Substitutions in a nanobody against a Limnochorda pilosa protein

The target was the plasmid stabilization system protein of Limnochorda pilosa, or possibly one domain of it.

Target sequence: MGRVRFHEQAEQELVDAARYYESKSPGLGFAFLDEVERATAEIVEHPEAAPRIRGLIRRKLVRRFPYSVMYSAENDVVRMLAIANQKRRPTTGVDVNNWATRCESQWYIQLSPQSSLALGRPGA

Starting nanobody, numbered sequentially along the chain: EVQLQASGGGLVQAGGSLRLSCAASRSLILVKRAGWYRQAPGKQRELVASIKYNLKTNYPDSVKGRFAISRDNAENTVYLQMNSLKPEDTAVYYCNTEWFLGSDFWGQGTQVTVSS

This is the structural model for those sequences.
Amino acid sequence: MGRVRFHEQAEQELVDAARYYESKSPGLGFAFLDEVERATAEIVEHPEAAPRIRGLIRRKLVRRFPYSVMYSAENDVVRMLAIANQKRRPTTGVDVNNWATRCESQWYIQLSPQSSLALGRPGA
Amino acid sequence: EVQLQASGGGLVQAGGSLRLSCAASRSLILVKRAGWYRQAPGKQRELVASIKYNLKTNYPDSVKGRFAISRDNAENTVYLQMNSLKPEDTAVYYCNTEWFLGSDFWGQGTQVTVSS
Repeated sequence: MGRVRFHEQAEQELVDAARYYESKSPGLGFAFLDEVERATAEIVEHPEAAPRIRGLIRRKLVRRFPYSVMYSAENDVVRMLAIANQKRRPTTGVDVNNWATRCESQWYIQLSPQSSLALGRPGA
Repeated sequence: EVQLQASGGGLVQAGGSLRLSCAASRSLILVKRAGWYRQAPGKQRELVASIKYNLKTNYPDSVKGRFAISRDNAENTVYLQMNSLKPEDTAVYYCNTEWFLGSDFWGQGTQVTVSS
């Protein structure tokens, strides 16, 4: 069973996108989050199926929305590196370097699709 | 950091009111469902209120009409308003949040004691 961890900046990108869509139409932000959750479940099921864009970084398209999940998968851990708007052309060297930096960061939030035990009391 | 702080918590006479709050350290827009649970000595933990991202609420019959859950995404806080309290409401109350992408987080328990 793989674990899913979100880089802090990826979480912020997710929050920002959800707020944007919700401001456009009630419920649209939640629809966006549902499609991200679907994409994440597909990543967890088949972590090596999506193509690499550079190094260990892979890209999974989000349905219905012009966004992609940038992630890496190693040792049964899926690291969500970015929630990127496709219209920004996310394959630039600057974008990839930023995501690679996140890959080595320790600021991850556990938002895994698994919750078999109530261990969600984050430390200070 | 998630912290649970019951406003006016502790001892209260039957018929009284309390408001519990649960402040989240991350944006509530990512929360699929927030809930309050309680556990009395010798009993299993039970749901007393839940609220989904679409603001739909759910209550068991034992508290319906007396308890109200709400969430304030701007303040990242979930509230439980408890009215018309009864001695059988005596329990440790826990806040829970279920986030998009699956993690559950629990606040620390807070004691509510309702005397006759």

Every structure and every effect on binding described here was computed from a model of the interface, not measured.

Trial 1. As a result of Ile29Ser in the binder's CDR1, much of the predicted affinity was lost relative to the template, the best design so far. Ile29 had rested against Val15, Ala18 and Arg19 on a target helix, whereas the serine variant could not be placed reliably. A small polar side chain probably left this largely nonpolar patch uncovered. The starting design remained the template.

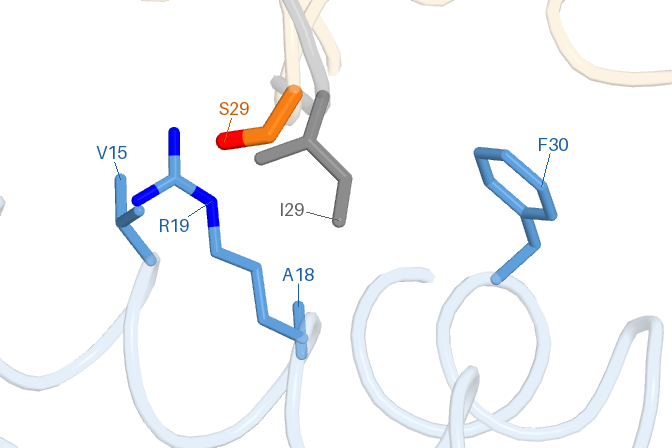
Ile29Ser laid onto the earlier design's pose near target Val15, Ala18 and Arg19, with the old side chain gray, the new one orange and target residues blue. Dashes in these pictures mark polar contacts in a single prediction; a bond that most other predictions lack is treated as absent in the text.

Trial 2. The Leu101Gly variant, altered in CDR3, was predicted to bind far less avidly than the template. Leu101 had nestled among target Phe6, Glu37, Thr40 and Leu111, with a backbone hydrogen bond to Glu37. No dependable binding arrangement emerged with glycine, which presumably emptied that space and loosened the loop. Leucine was kept.

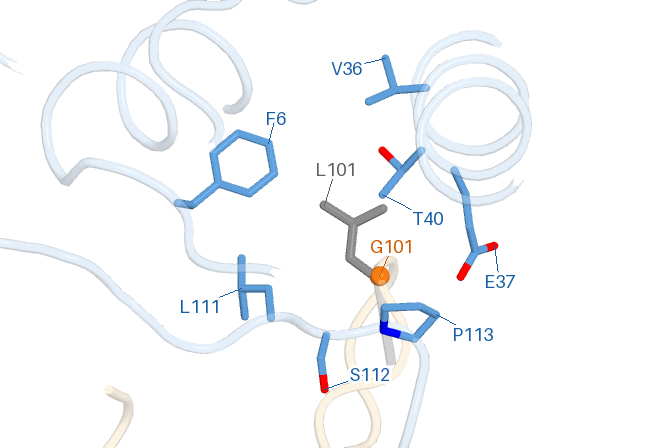
Leu101Gly laid onto the earlier design's pose, near target Phe6, Glu37, Thr40 and Leu111.

Trial 3. With Leu30Asn in CDR1, modelled target binding was greatly diminished. Leu30 had lain against target Glu11, Leu14, Val15 and Leu33, and the variant's position on the target was uncertain. Asparagine is close to leucine in size, but its amide is costly to bury among hydrocarbon side chains, a likely cause of the loss. The template was unchanged.

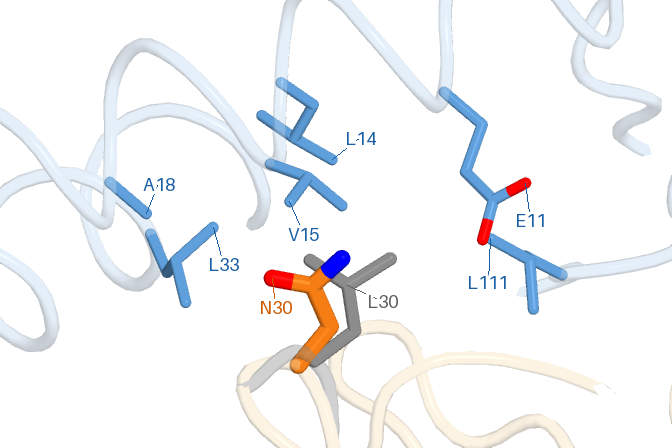
Leu30Asn laid onto the earlier design's pose, near target Glu11, Leu14, Val15 and Leu33.

Trial 4. In terms of predicted binding, Tyr53Arg in CDR2 made the binder superior to the template. Tyrosine had leaned on target Phe30. Arginine kept that contact, reached Leu33 and formed a salt bridge with Asp34; the binder also moved, and its Leu101 met target Val4. Arginine plausibly suited this spot because its long stem can lie along a ring while its charged tip pairs with an acid. The variant became the template.

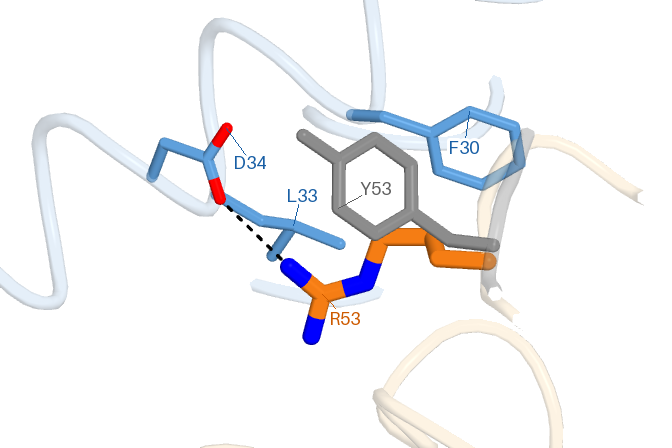
Tyr53Arg beside target Phe30, Leu33 and Asp34.

Trial 5. Phe105Leu in CDR3 merited a look, and it left predicted binding about where it was. Phenylalanine had only grazed target Leu117, while leucine settled against Pro113. Trading one nonpolar contact for another near the target's C-terminus seemed to matter little, and the template kept Phe105.

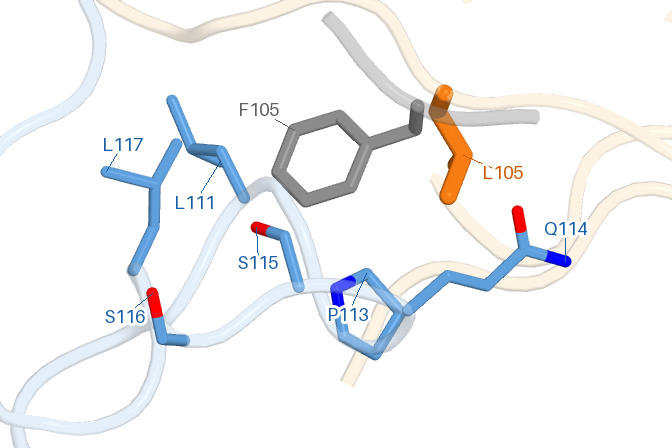
Phe105Leu near the target segment that includes Pro113 and Leu117.

Trial 6. The binding prediction for Leu30Asn, now made on the Arg53 template, was a large loss. Leucine's contacts with target Glu11, Leu14, Val15 and Leu33 again gave way to a complex that could not be modelled with confidence. The salt bridge available in CDR2 evidently could not make up for a polar residue here, and Leu30 stayed.

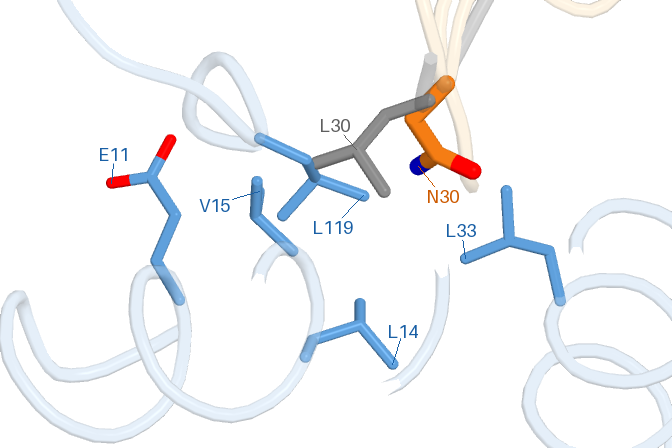
Leu30Asn near target Glu11, Leu14, Val15 and Leu33.

Trial 7. As a result of Asp104Lys in CDR3, predicted affinity was gained. Aspartate had just brushed target Leu119, and lysine found no lasting partner. The binder repositioned, bringing its Ser103 against target Leu111 and drawing its Arg53 away from Leu33. Lysine's own contacts did not explain the gain, though reversing the charge may have favored the new placement or suited the acidic target residues at the interface. Lys104 was carried forward.

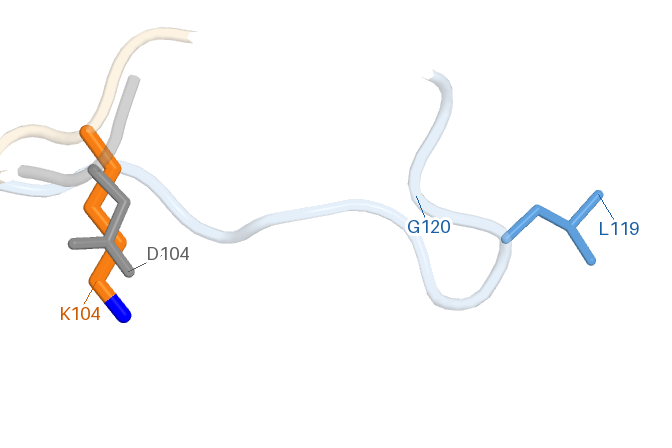
Asp104Lys near target Leu119 and Gly120.

Trial 8. The variant combining Leu101Thr and Ser103Ile in CDR3 was expected to bind far less avidly than the template. Thr101 retained target Leu111 but gave up leucine's contacts with Val4, Phe6, Glu37 and Thr40, including the backbone hydrogen bond. Ile103 also touched Leu111, but lacked serine's hydrogen bonds to the backbone of Leu111 and Ser112.

In the altered pose, binder Arg53 reached target Leu33 and Glu37, and binder Phe105 met Ser115, without offsetting the loss. Shortening residue 101 was a plausible cause given trial 2, but the two substitutions were not separated. Neither was kept.

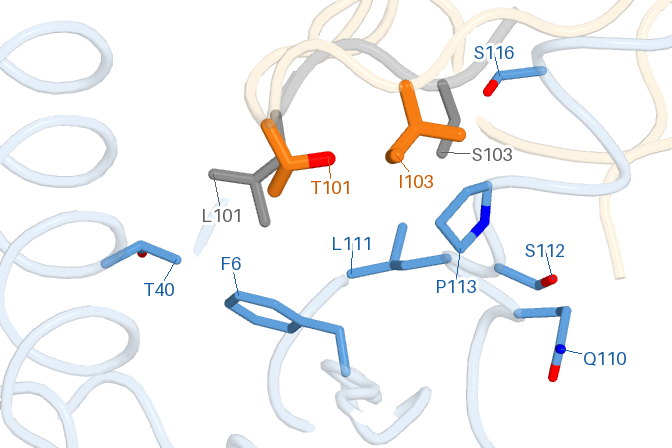
Leu101Thr and Ser103Ile near target Phe6, Thr40, Leu111 and Ser112.

Trial 9. With Ile29Tyr in CDR1, modelled binding was diminished. Tyrosine still met target Val15 and Arg19 but missed Ala18. Binder Ser27 lost its hydrogen bond to Arg19 and binder Leu30 parted from target Leu33, which Arg53 now touched. The bulky ring apparently disturbed its neighbors. Together with the serine result, this suggested a need for a medium-sized nonpolar side chain, and Ile29 remained.

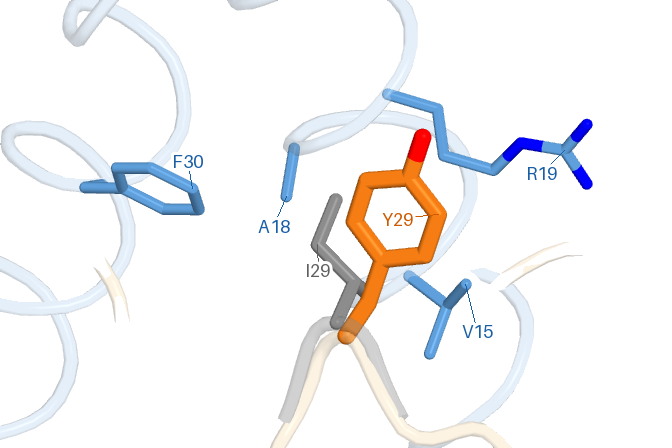
Ile29Tyr near target Val15, Ala18 and Arg19.

Trial 10. In terms of predicted binding, Arg53Lys in CDR2 together with Ser103Thr in CDR3 left the binder on par with the template. Like arginine, lysine lay against target Phe30 and paired with Asp34. Threonine kept the contact with Leu111 and the hydrogen bonds to the backbone of Leu111 and Ser112, except for the one joining the two main chains. Both substitutions conserved the side-chain chemistry, which probably explained the similar result. Neither was adopted.

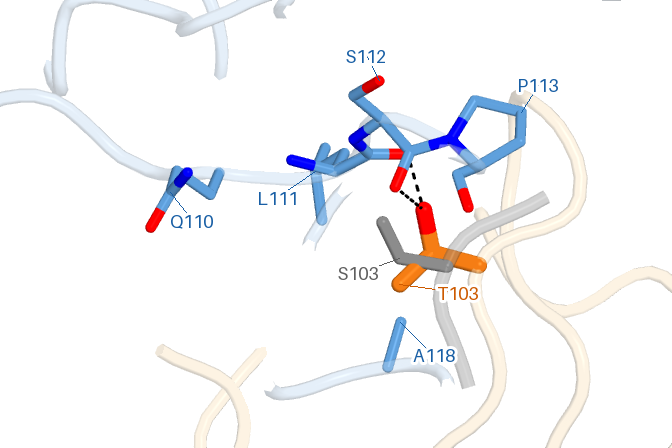
Ser103Thr near target Leu111, Ser112 and Pro113.

Trial 11. Gly102Val in CDR3 merited a look, and it severely impaired predicted binding. Glycine had lightly touched target Leu111 and Pro113, whereas valine made no stable contact, and binder Arg53 picked up target Leu33 and a salt bridge to Glu37. These changes did not account for so large a loss. The loop may have needed a backbone shape that glycine allows and branched valine resists. Gly102 was retained.

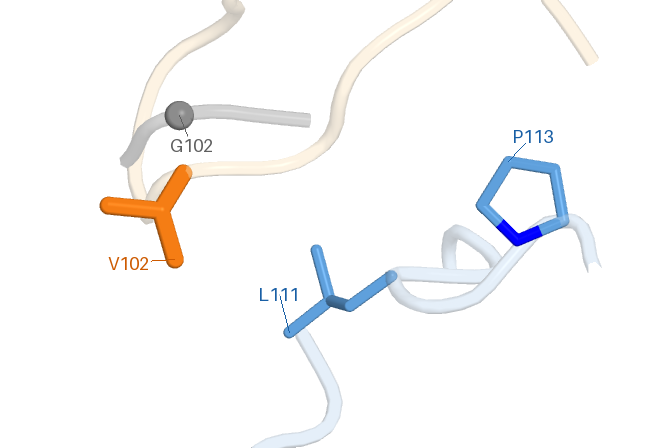
Gly102Val near target Leu111 and Pro113.

Trial 12. The binding prediction for Leu55Gly in CDR2 together with Ser103Leu in CDR3 was a gain. Residue 55 had no persistent target contact as either leucine or glycine. Leu103 lay against target Leu111 without serine's backbone hydrogen bonds, and binder Leu101 lost touch with Val4. Better nonpolar contact at 103 or a more flexible CDR2 might have helped, but neither substitution was tested alone. Both entered the template.

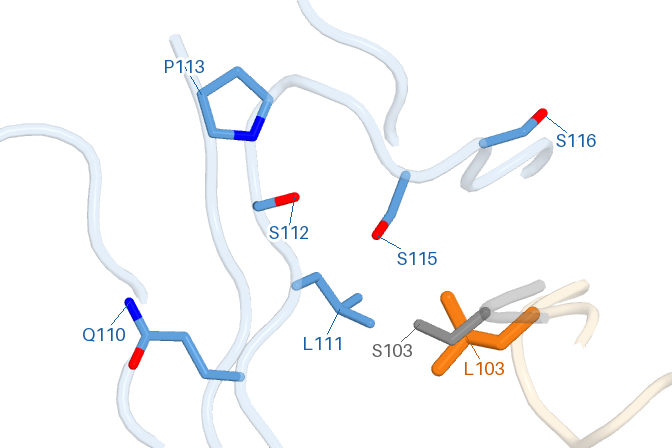
Ser103Leu near target Leu111, Ser112 and Pro113.

Trial 13. As a result of Lys56Ser in CDR2, predicted affinity was neither gained nor lost. Neither side chain engaged the target consistently, so this positive charge appeared dispensable for binding. The template kept Lys56.

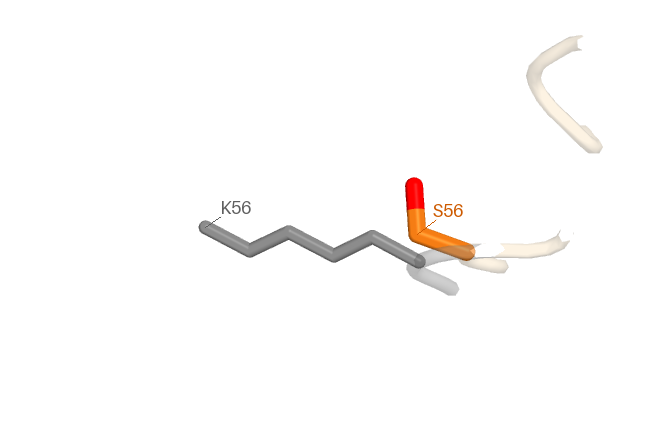
Lys56Ser, with no target residue close enough to be drawn.

Trial 14. The Ser27Ala variant, altered in CDR1, was predicted to bind about as well as the template. Alanine preserved serine's contact with target Val15 but could not form its hydrogen bond to Arg19. That bond seemed to contribute little, perhaps because water could take its place. Ser27 stayed.

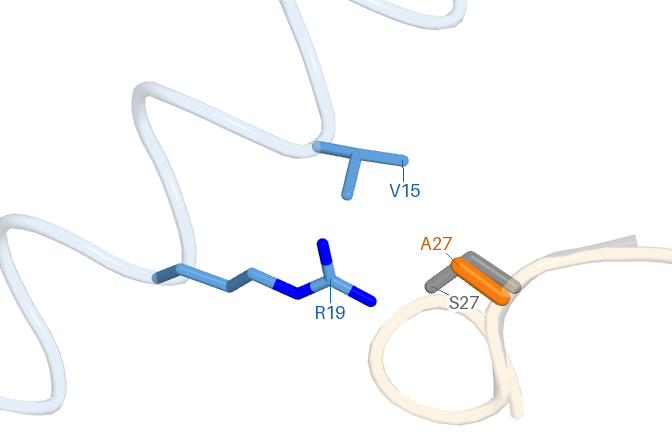
Ser27Ala beside target Val15 and Arg19.

Trial 15. With Arg53Tyr, which restored the original CDR2 residue, modelled binding was greatly diminished. Tyrosine still rested on target Phe30, but the salt bridge to Asp34 was gone. Since both arginine and lysine had made that bridge, the positive charge was probably what mattered. Arg53 was retained.

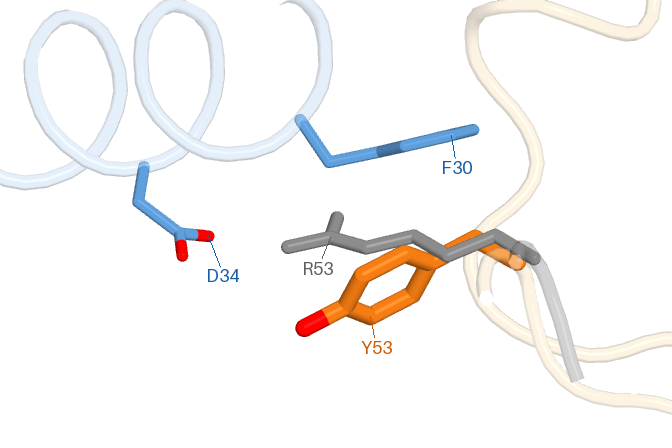
Arg53Tyr beside target Phe30 and Asp34.

Trial 16. In terms of predicted binding, Leu30Arg in CDR1 made the binder far inferior to the template. Leucine had fitted among target Glu11, Leu14, Val15 and Leu33, while the arginine variant yielded no trustworthy placement. Although Glu11 offered a possible charge partner, the mostly nonpolar site seemed to reject arginine as it had asparagine. Leu30 was kept.

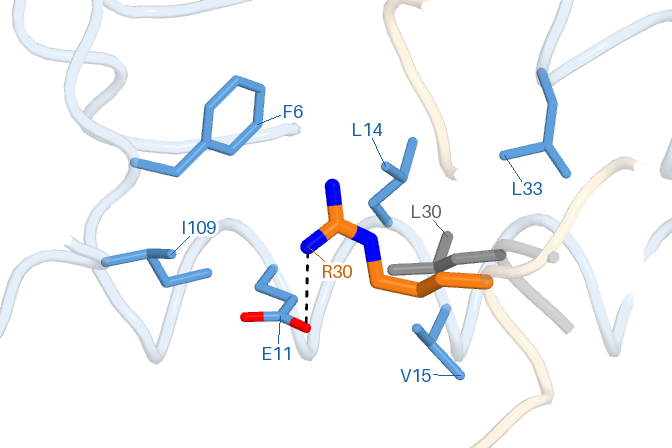
Leu30Arg near target Glu11, Leu14, Val15 and Leu33.

The best design overall came from trial 12 and carried Tyr53Arg, Leu55Gly, Ser103Leu and Asp104Lys. It was predicted to bind far better than the starting nanobody, with a confidently modelled interface.

Final sequence: EVQLQASGGGLVQAGGSLRLSCAASRSLILVKRAGWYRQAPGKQRELVASIKRNGKTNYPDSVKGRFAISRDNAENTVYLQMNSLKPEDTAVYYCNTEWFLGLKFWGQGTQVTVSS

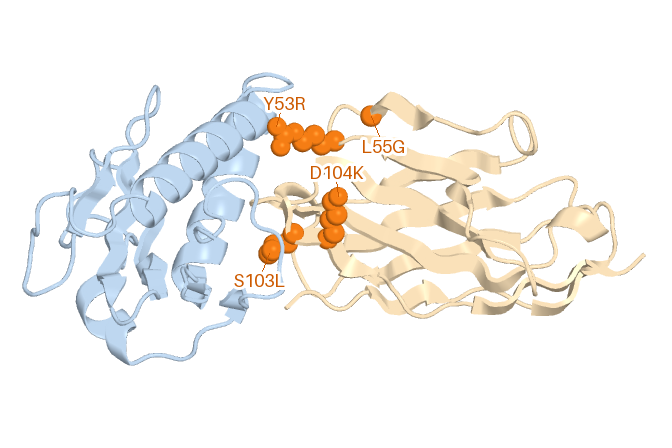
The whole final complex, with the target pale blue, the binder pale orange and the side chains that differ from the start as orange spheres.

For this target, the predictions favored a nonpolar center flanked by positive charges. The center needed aliphatic side chains of the right size: binder Ile29 against target Val15, Ala18 and Arg19, Leu30 against Leu14, Val15 and Leu33, and Leu101 against Phe6, Glu37 and Thr40. Binder Phe100, never varied, covered target Phe6, Leu14, Leu33, Val36 and Glu37.

At binder position 53, the predictions favored a long, positive side chain that could lie on target Phe30 and pair with Asp34. Binder Arg26 and Lys32 formed salt bridges with target Glu11 and Glu37, although their worth was untested. Lysine was preferred to aspartate at 104, and Leu103 against target Leu111 was favored in combination with Gly55. Positions 27, 56 and 105 tolerated the substitutions tried.

The changes to avoid, according to the predictions, were a small polar or bulky aromatic residue at 29, a polar or charged one at 30, a shorter side chain at 101, valine in place of Gly102, and loss of the positive charge at 53.